Biochemist: The target is serine protease 1 from Streptomyces, possibly just one domain of it: MEVVSKLNNKCLDVTDYKYVAGNPVQMWTCRQQTNQKWQFYSDSSLRAGGLCLTSAWGSGSNGSPVRLENCDGRAQQKWVLNSREDIVNPSADKCLDVVDVNRDSGARLQLWTCNGEAQQKWYAR

The starting minibinder is: QLPPKLEAVSKEDLQKIIELAEKAIKAKGKISLNEMMDIVYASMLELFGDTDDLSRDEKIGDVAMEFYEQELKSLYEAQ

Structural biologist: However plausible they sound, all the structures and binding effects here are computed, not measured.

Biochemist: What do S32F, Y41F and E58D do to the binder?

Structural biologist: That candidate scores below the starting design. Originally, binder Y41 lies against target R31 and Q32, loop residue S32 grazes target D16 and W28, and E58 brushes target Q32. The candidate has no reliable placement, so its contacts cannot tell us which substitution matters.

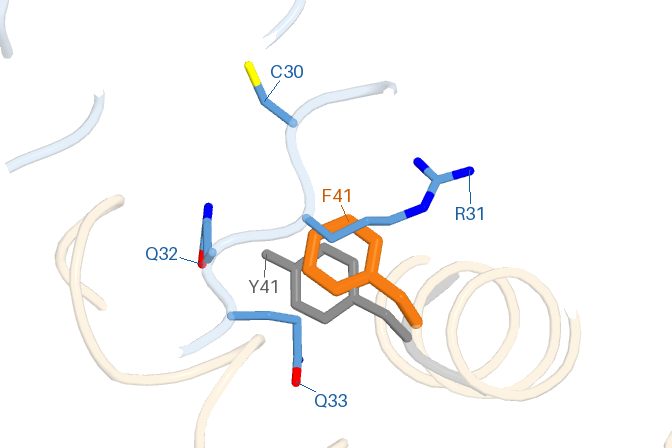
Binder Y41F near target R31, Q32 and Q33, with the old side chain gray, the new one orange and target residues blue. Throughout, dashed lines are the polar contacts of just the one model drawn; some don't hold up in repeat predictions, and the text doesn't count them.

Biochemist: And D38N with Y41R, both in helix 2?

Structural biologist: The pair is predicted to be deleterious, and the binding mode becomes uncertain. Binder D38 hydrogen-bonds to target W28 and forms a salt bridge with target R31. Asparagine removes that negative charge while arginine adds a positive one nearby, which may make R31 an unwelcome neighbor.

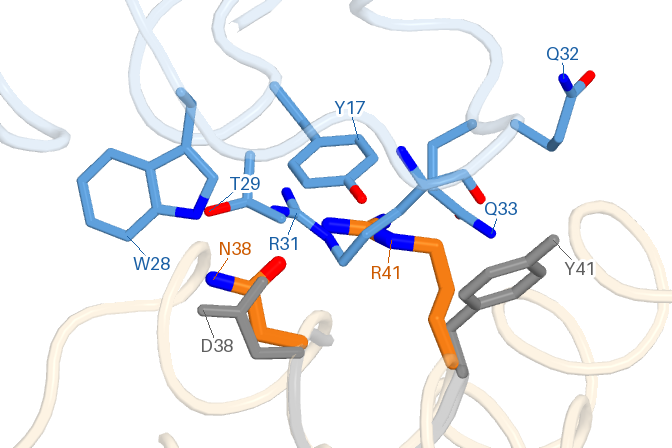
Binder D38N and Y41R, overlaid on the earlier pose, near target W28, R31 and Q32.

Biochemist: How about D38W and E58T?

Structural biologist: Inferior by the score, with no dependable pose. Tryptophan is bulky and cannot replace the aspartate's salt bridge to target R31. That seems a likelier cause than losing binder E58's faint contact, though the two aren't separated.

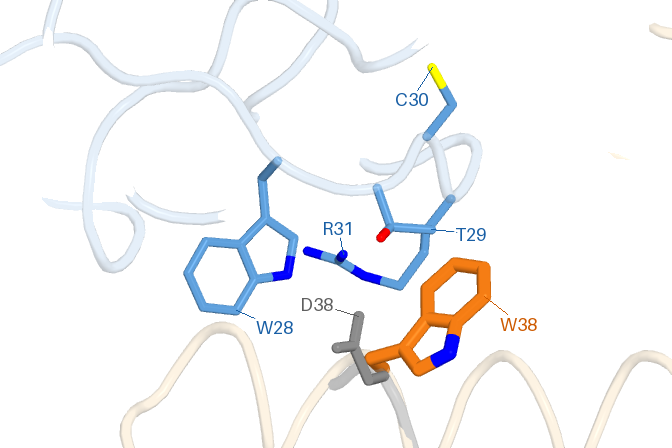
Binder D38W, superimposed on the earlier pose, beside target W28 and R31.

Biochemist: What comes of N34A, E35V and Y41S?

Structural biologist: This candidate is less likely to bind, by the model, which cannot place it convincingly. In the starting design, binder N34 hydrogen-bonds to target D13 and D16 and, like binder E35, rests on target W28. Alanine cannot make side-chain hydrogen bonds, and serine removes the ring lying on target R31, so several supports may go at once.

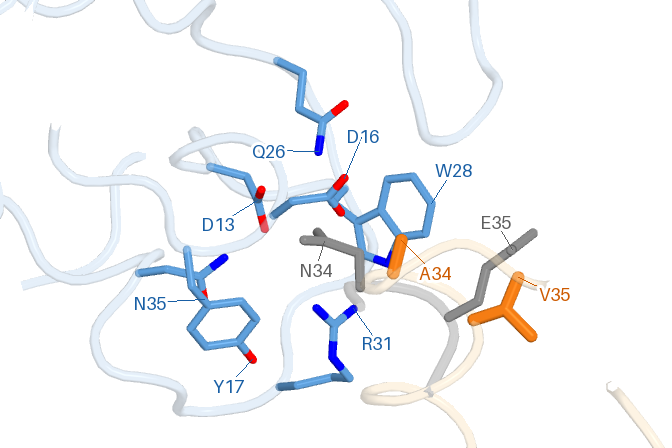
Binder N34A and E35V, laid onto the earlier pose, around target D13, D16 and W28.

Biochemist: In helix 3, what about D57Y and E58Q?

Structural biologist: They score below the starting design, which remains the incumbent. Both original residues touch target Q32, binder E58 only lightly. The large ring or the loss of two negative charges could matter, but without a trustworthy pose the contacts don't settle it.

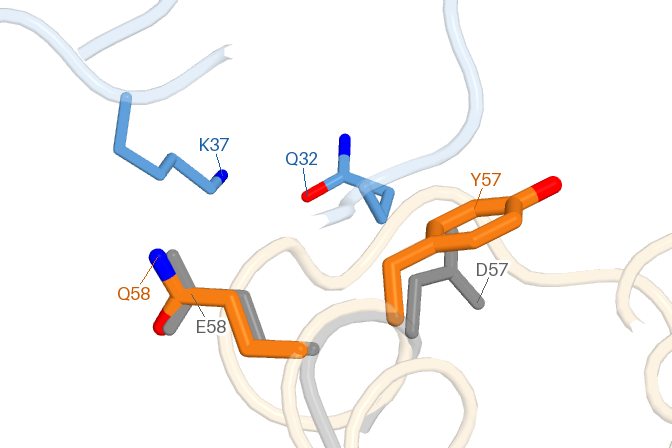
Binder D57Y and E58Q, overlaid on the earlier pose, near target Q32 and K37.

Biochemist: What happens with Y41F, G61S and E71T?

Structural biologist: The combination is superior by the score and becomes the incumbent. Binder G61 offered only a backbone hydrogen bond to target Q33. Serine bonds to Q33 and to the backbone of target R31 and Q32, and nestles against Q32. Binder F41 keeps the contact with R31 but loses Q32, T71 stays off the interface, and L54 now reaches target R125. A small hydroxyl plausibly suits this polar loop, though no substitution is isolated. Evidently phenylalanine at 41 can be accommodated.

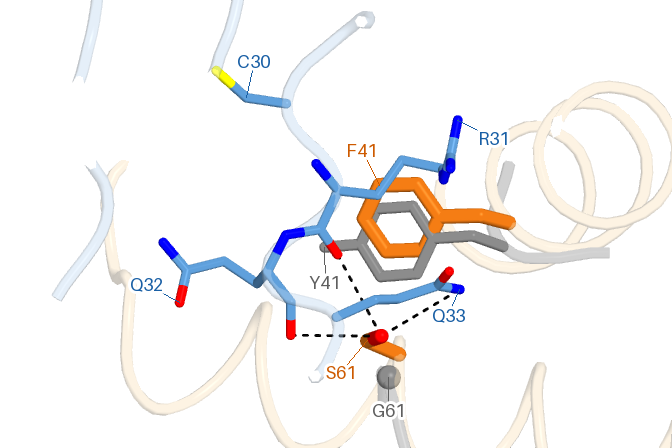
Binder G61S and Y41F beside target R31, Q32 and Q33.

Biochemist: From there, what of N34R, E35K, D38G and S61A?

Structural biologist: They are predicted to be strongly deleterious, leaving no credible pose. The binder gives up the side-chain hydrogen bonds of N34 and S61, along with D38's salt bridge. Two new positive charges also arrive near target W28, perhaps too close to target R31.

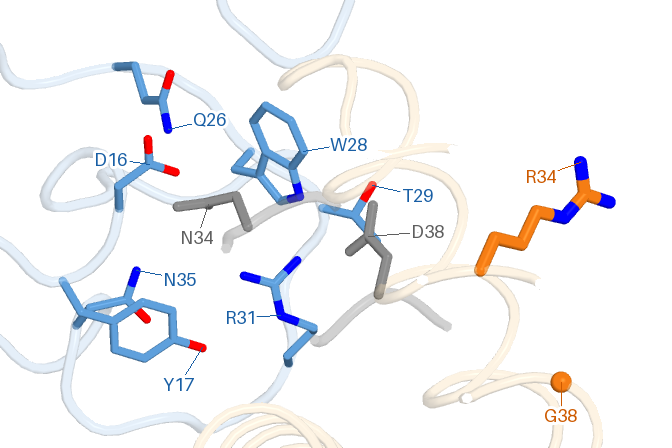
Binder N34R and D38G, superimposed on the earlier pose, near target D16, W28 and R31.

Biochemist: And F41L with L54Y?

Structural biologist: Inferior to the incumbent by the score, although it still docks. Binder L41 touches target R31 as phenylalanine did. Binder L54 lay against target Q32 and R125, whereas tyrosine keeps Q32, adding a backbone hydrogen bond to it, and loses R125. That loss, or the smaller surface at 41, may outweigh the added bond.

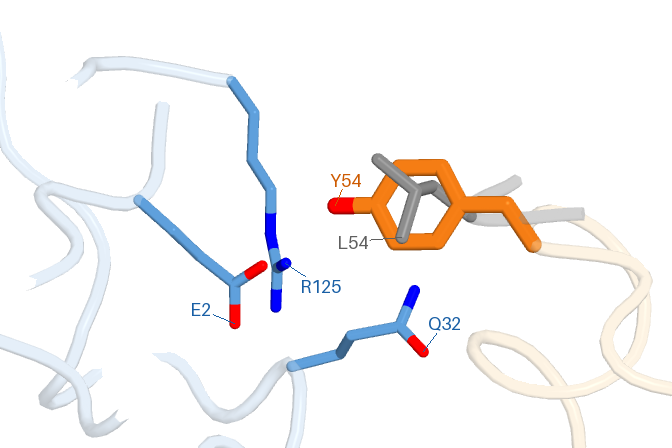
Binder L54Y with target E2, Q32 and R125.

Biochemist: How do D38T and L54Q fare?

Structural biologist: Far below the incumbent, and the model finds no clear placement. Threonine at binder 38 is branched and uncharged, so it cannot form the salt bridge to target R31. Glutamine also puts a polar group where leucine met target Q32 and R125. Either could contribute.

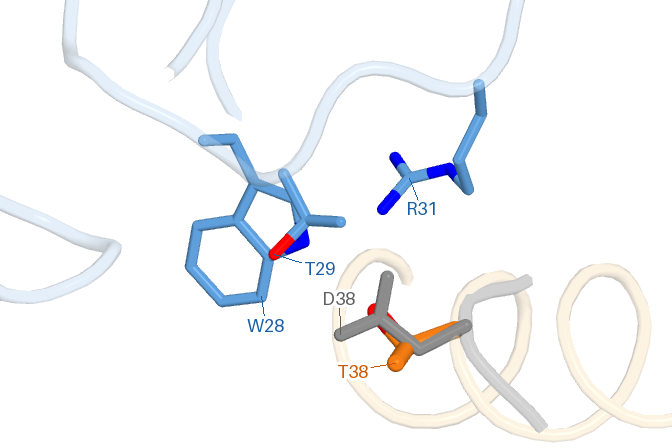
Binder D38T, laid onto the earlier pose, beside target W28, T29 and R31.

Biochemist: What about L33K, M37K, F41Y and M65N?

Structural biologist: That candidate is much less likely to bind, by the model, and its pose is unresolved. Binder L33, M37 and M65 all lie against target Y17, forming a hydrophobic patch for its ring. Making all three charged or polar probably dismantles the patch. F41Y merely restores the starting residue.

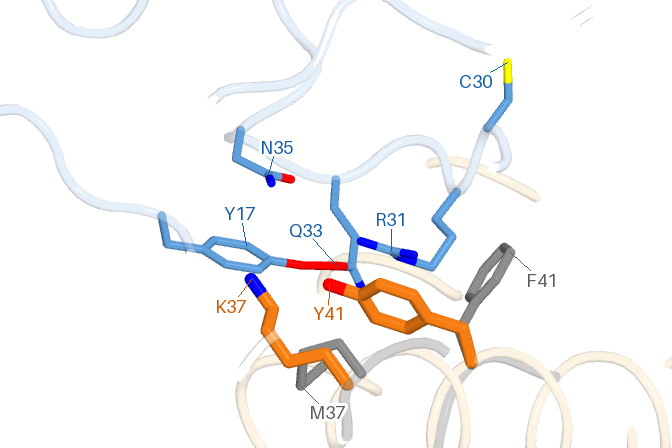
Binder F41Y and M37K, overlaid on the earlier pose, near target Y17, R31 and Q33.

Biochemist: And L33E, M37T, D38Q and D57G?

Structural biologist: Greatly inferior by the score, without a reliable pose. Binder L33 touched target D16 as well as Y17, so glutamate there may bring like charges together. Threonine offers Y17 less surface than methionine, glutamine lacks the charge for target R31, and glycine removes a slight contact with target Q32 and could loosen helix 3.

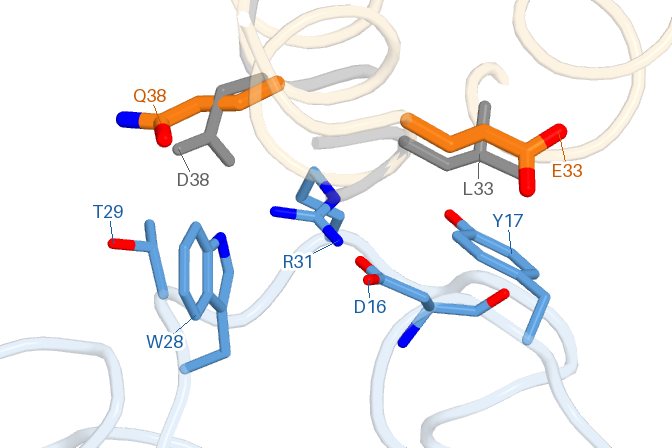
Binder D38Q and L33E, superimposed on the earlier pose, near target D16, Y17, W28 and R31.

Biochemist: What do N34F, F41D and D57S give?

Structural biologist: A candidate scoring far below the incumbent, with no convincing docking. Phenylalanine at binder 34 puts a large nonpolar ring where an amide bonded to target D13 and D16. Aspartate at 41 might complement target R31, but sacrifices the ring lying against it. Binder 57 had hardly any contact to lose.

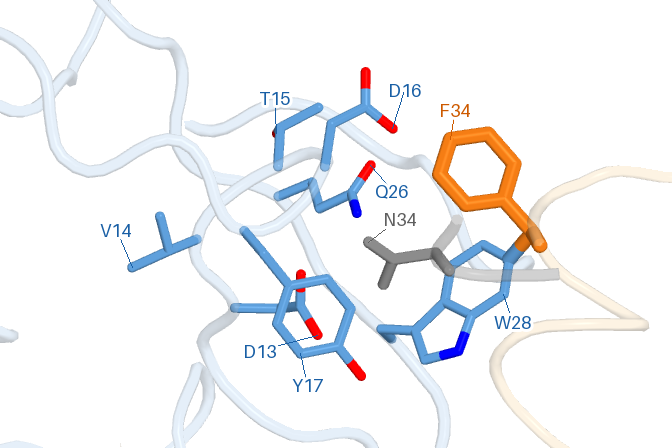
Binder N34F among target D13, D16, Q26 and W28.

Biochemist: And N34Q with M65I?

Structural biologist: These are predicted to be highly deleterious, and the placement is again uncertain. Glutamine keeps the amide but adds a carbon, perhaps overshooting target D13 and D16. Isoleucine stays hydrophobic, but its branched shape may not meet target Y17 as methionine does. Preserving chemical class isn't enough for at least one of them.

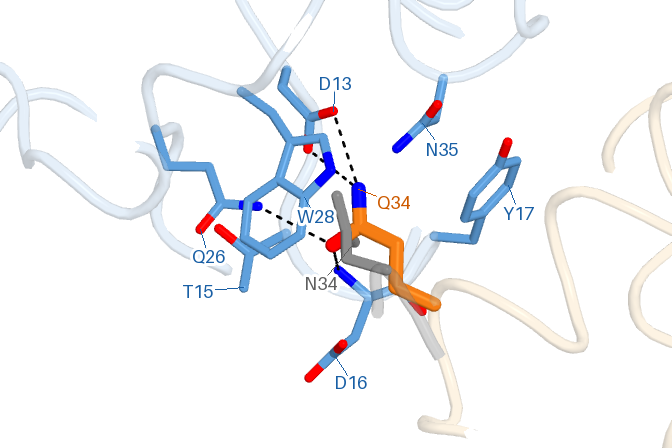
Binder N34Q among target D13, D16, Q26 and W28.

Biochemist: What is the effect of A42D and K59A?

Structural biologist: This candidate is more likely to bind, by the model, and takes over as incumbent. Neither binder position had a lasting target contact, and 59 still has none. D42, a helical turn from D38, now makes a second salt bridge to target R31, and binder N34 gains a hydrogen bond to target Q26. The added charge pair is the natural explanation, though K59A may contribute.

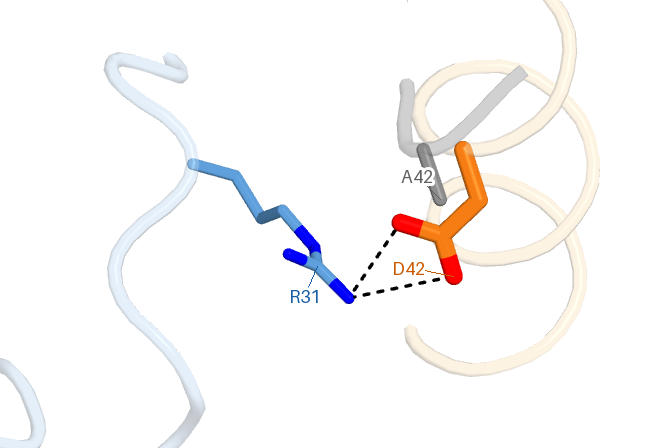
Binder A42D beside target R31.

Biochemist: How about E22K and D57I?

Structural biologist: They score above the incumbent and are carried forward. Binder 22, in helix 1, stays away from the target. D57 only grazed target Q32, while isoleucine settles against it, even as binder S61 loses its packing on Q32 and its bond to that residue's backbone. A medium-sized nonpolar group may suit the glutamine's carbon chain, but that is an inference from a paired change.

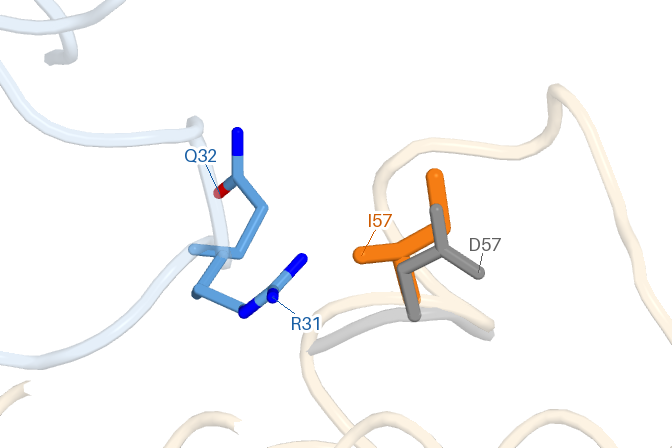
Binder D57I next to target R31 and Q32.

Biochemist: What follows from D38N, D42N, E58Q and A64P?

Structural biologist: The candidate is far inferior by the score and has no dependable pose. The amides remove three salt bridges: binder D38 and D42 to target R31, and binder E58, in the incumbent, to target K37. Proline could also distort helix 3 near target Q33, so charge may not be the whole story.

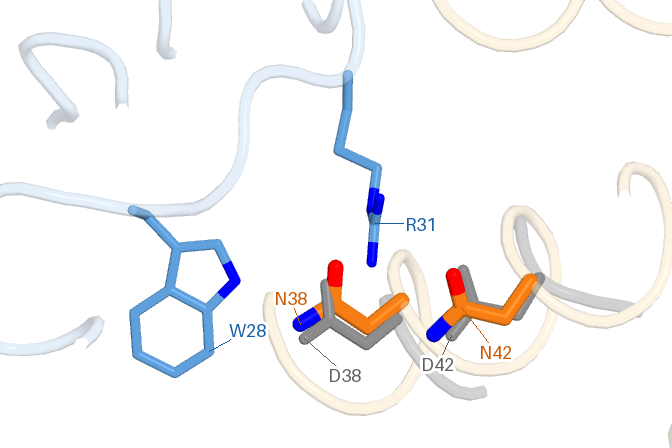
Binder D38N and D42N, laid onto the earlier pose, near target W28 and R31.

Biochemist: And L20K, K23A, S55D and A64T?

Structural biologist: The set is predicted to be beneficial and is kept. Binder 20, 23 and 55 make no persistent target contact before or after, and T64 skims target Q33 just as alanine did. Binder I57 gains contact with target R31, but the substituted residues' own contacts don't explain the gain.

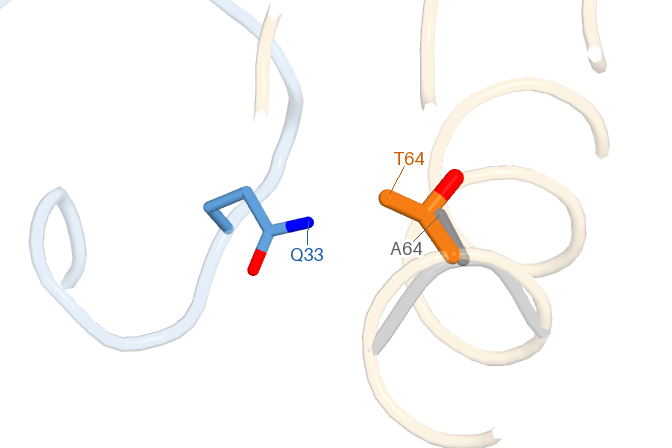
Binder A64T beside target Q33.

Biochemist: Which design is best overall?

Structural biologist: That last candidate, which scores far above the start and has a confidently predicted interface. It carries L20K, E22K, K23A, Y41F, A42D, S55D, D57I, K59A, G61S, A64T and E71T: QLPPKLEAVSKEDLQKIIEKAKAAIKAKGKISLNEMMDIVFDSMLELFGDTDDLDRIEAISDVTMEFYEQTLKSLYEAQ

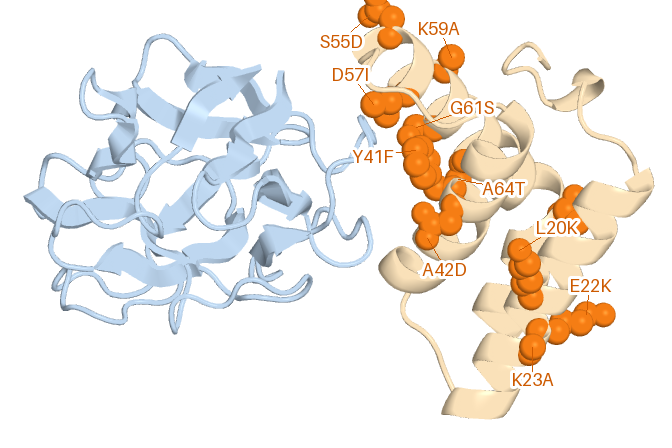
The final complex, with the target pale blue, the binder pale orange and side chains that differ from the start as orange spheres.

Biochemist: So what does this target want from a binder?

Structural biologist: In helix 2, the predictions favor asparagine at binder 34, hydrogen-bonding to target D13, D16 and Q26, with E35 alongside on target W28. They favor aspartates at 38 and 42 to pair with target R31, the former also bonding to W28, and phenylalanine at 41 to lie against that arginine. Hydrophobic L33, M37 and M65 of the binder cover target Y17.

In helix 3, they favor leucine at 54 against target R125, isoleucine at 57 against target R31 and Q32, glutamate at 58 for target K37, and a small hydrogen-bonding serine at 61 beside target R31 and Q33.

They disfavor replacing binder N34, neutralizing the acids facing target R31, or putting charged and polar groups around target Y17. Every candidate altering binder 34 or 38 loses its predicted pose, though substitutions always come in groups, so these preferences rest on combinations rather than on isolated changes.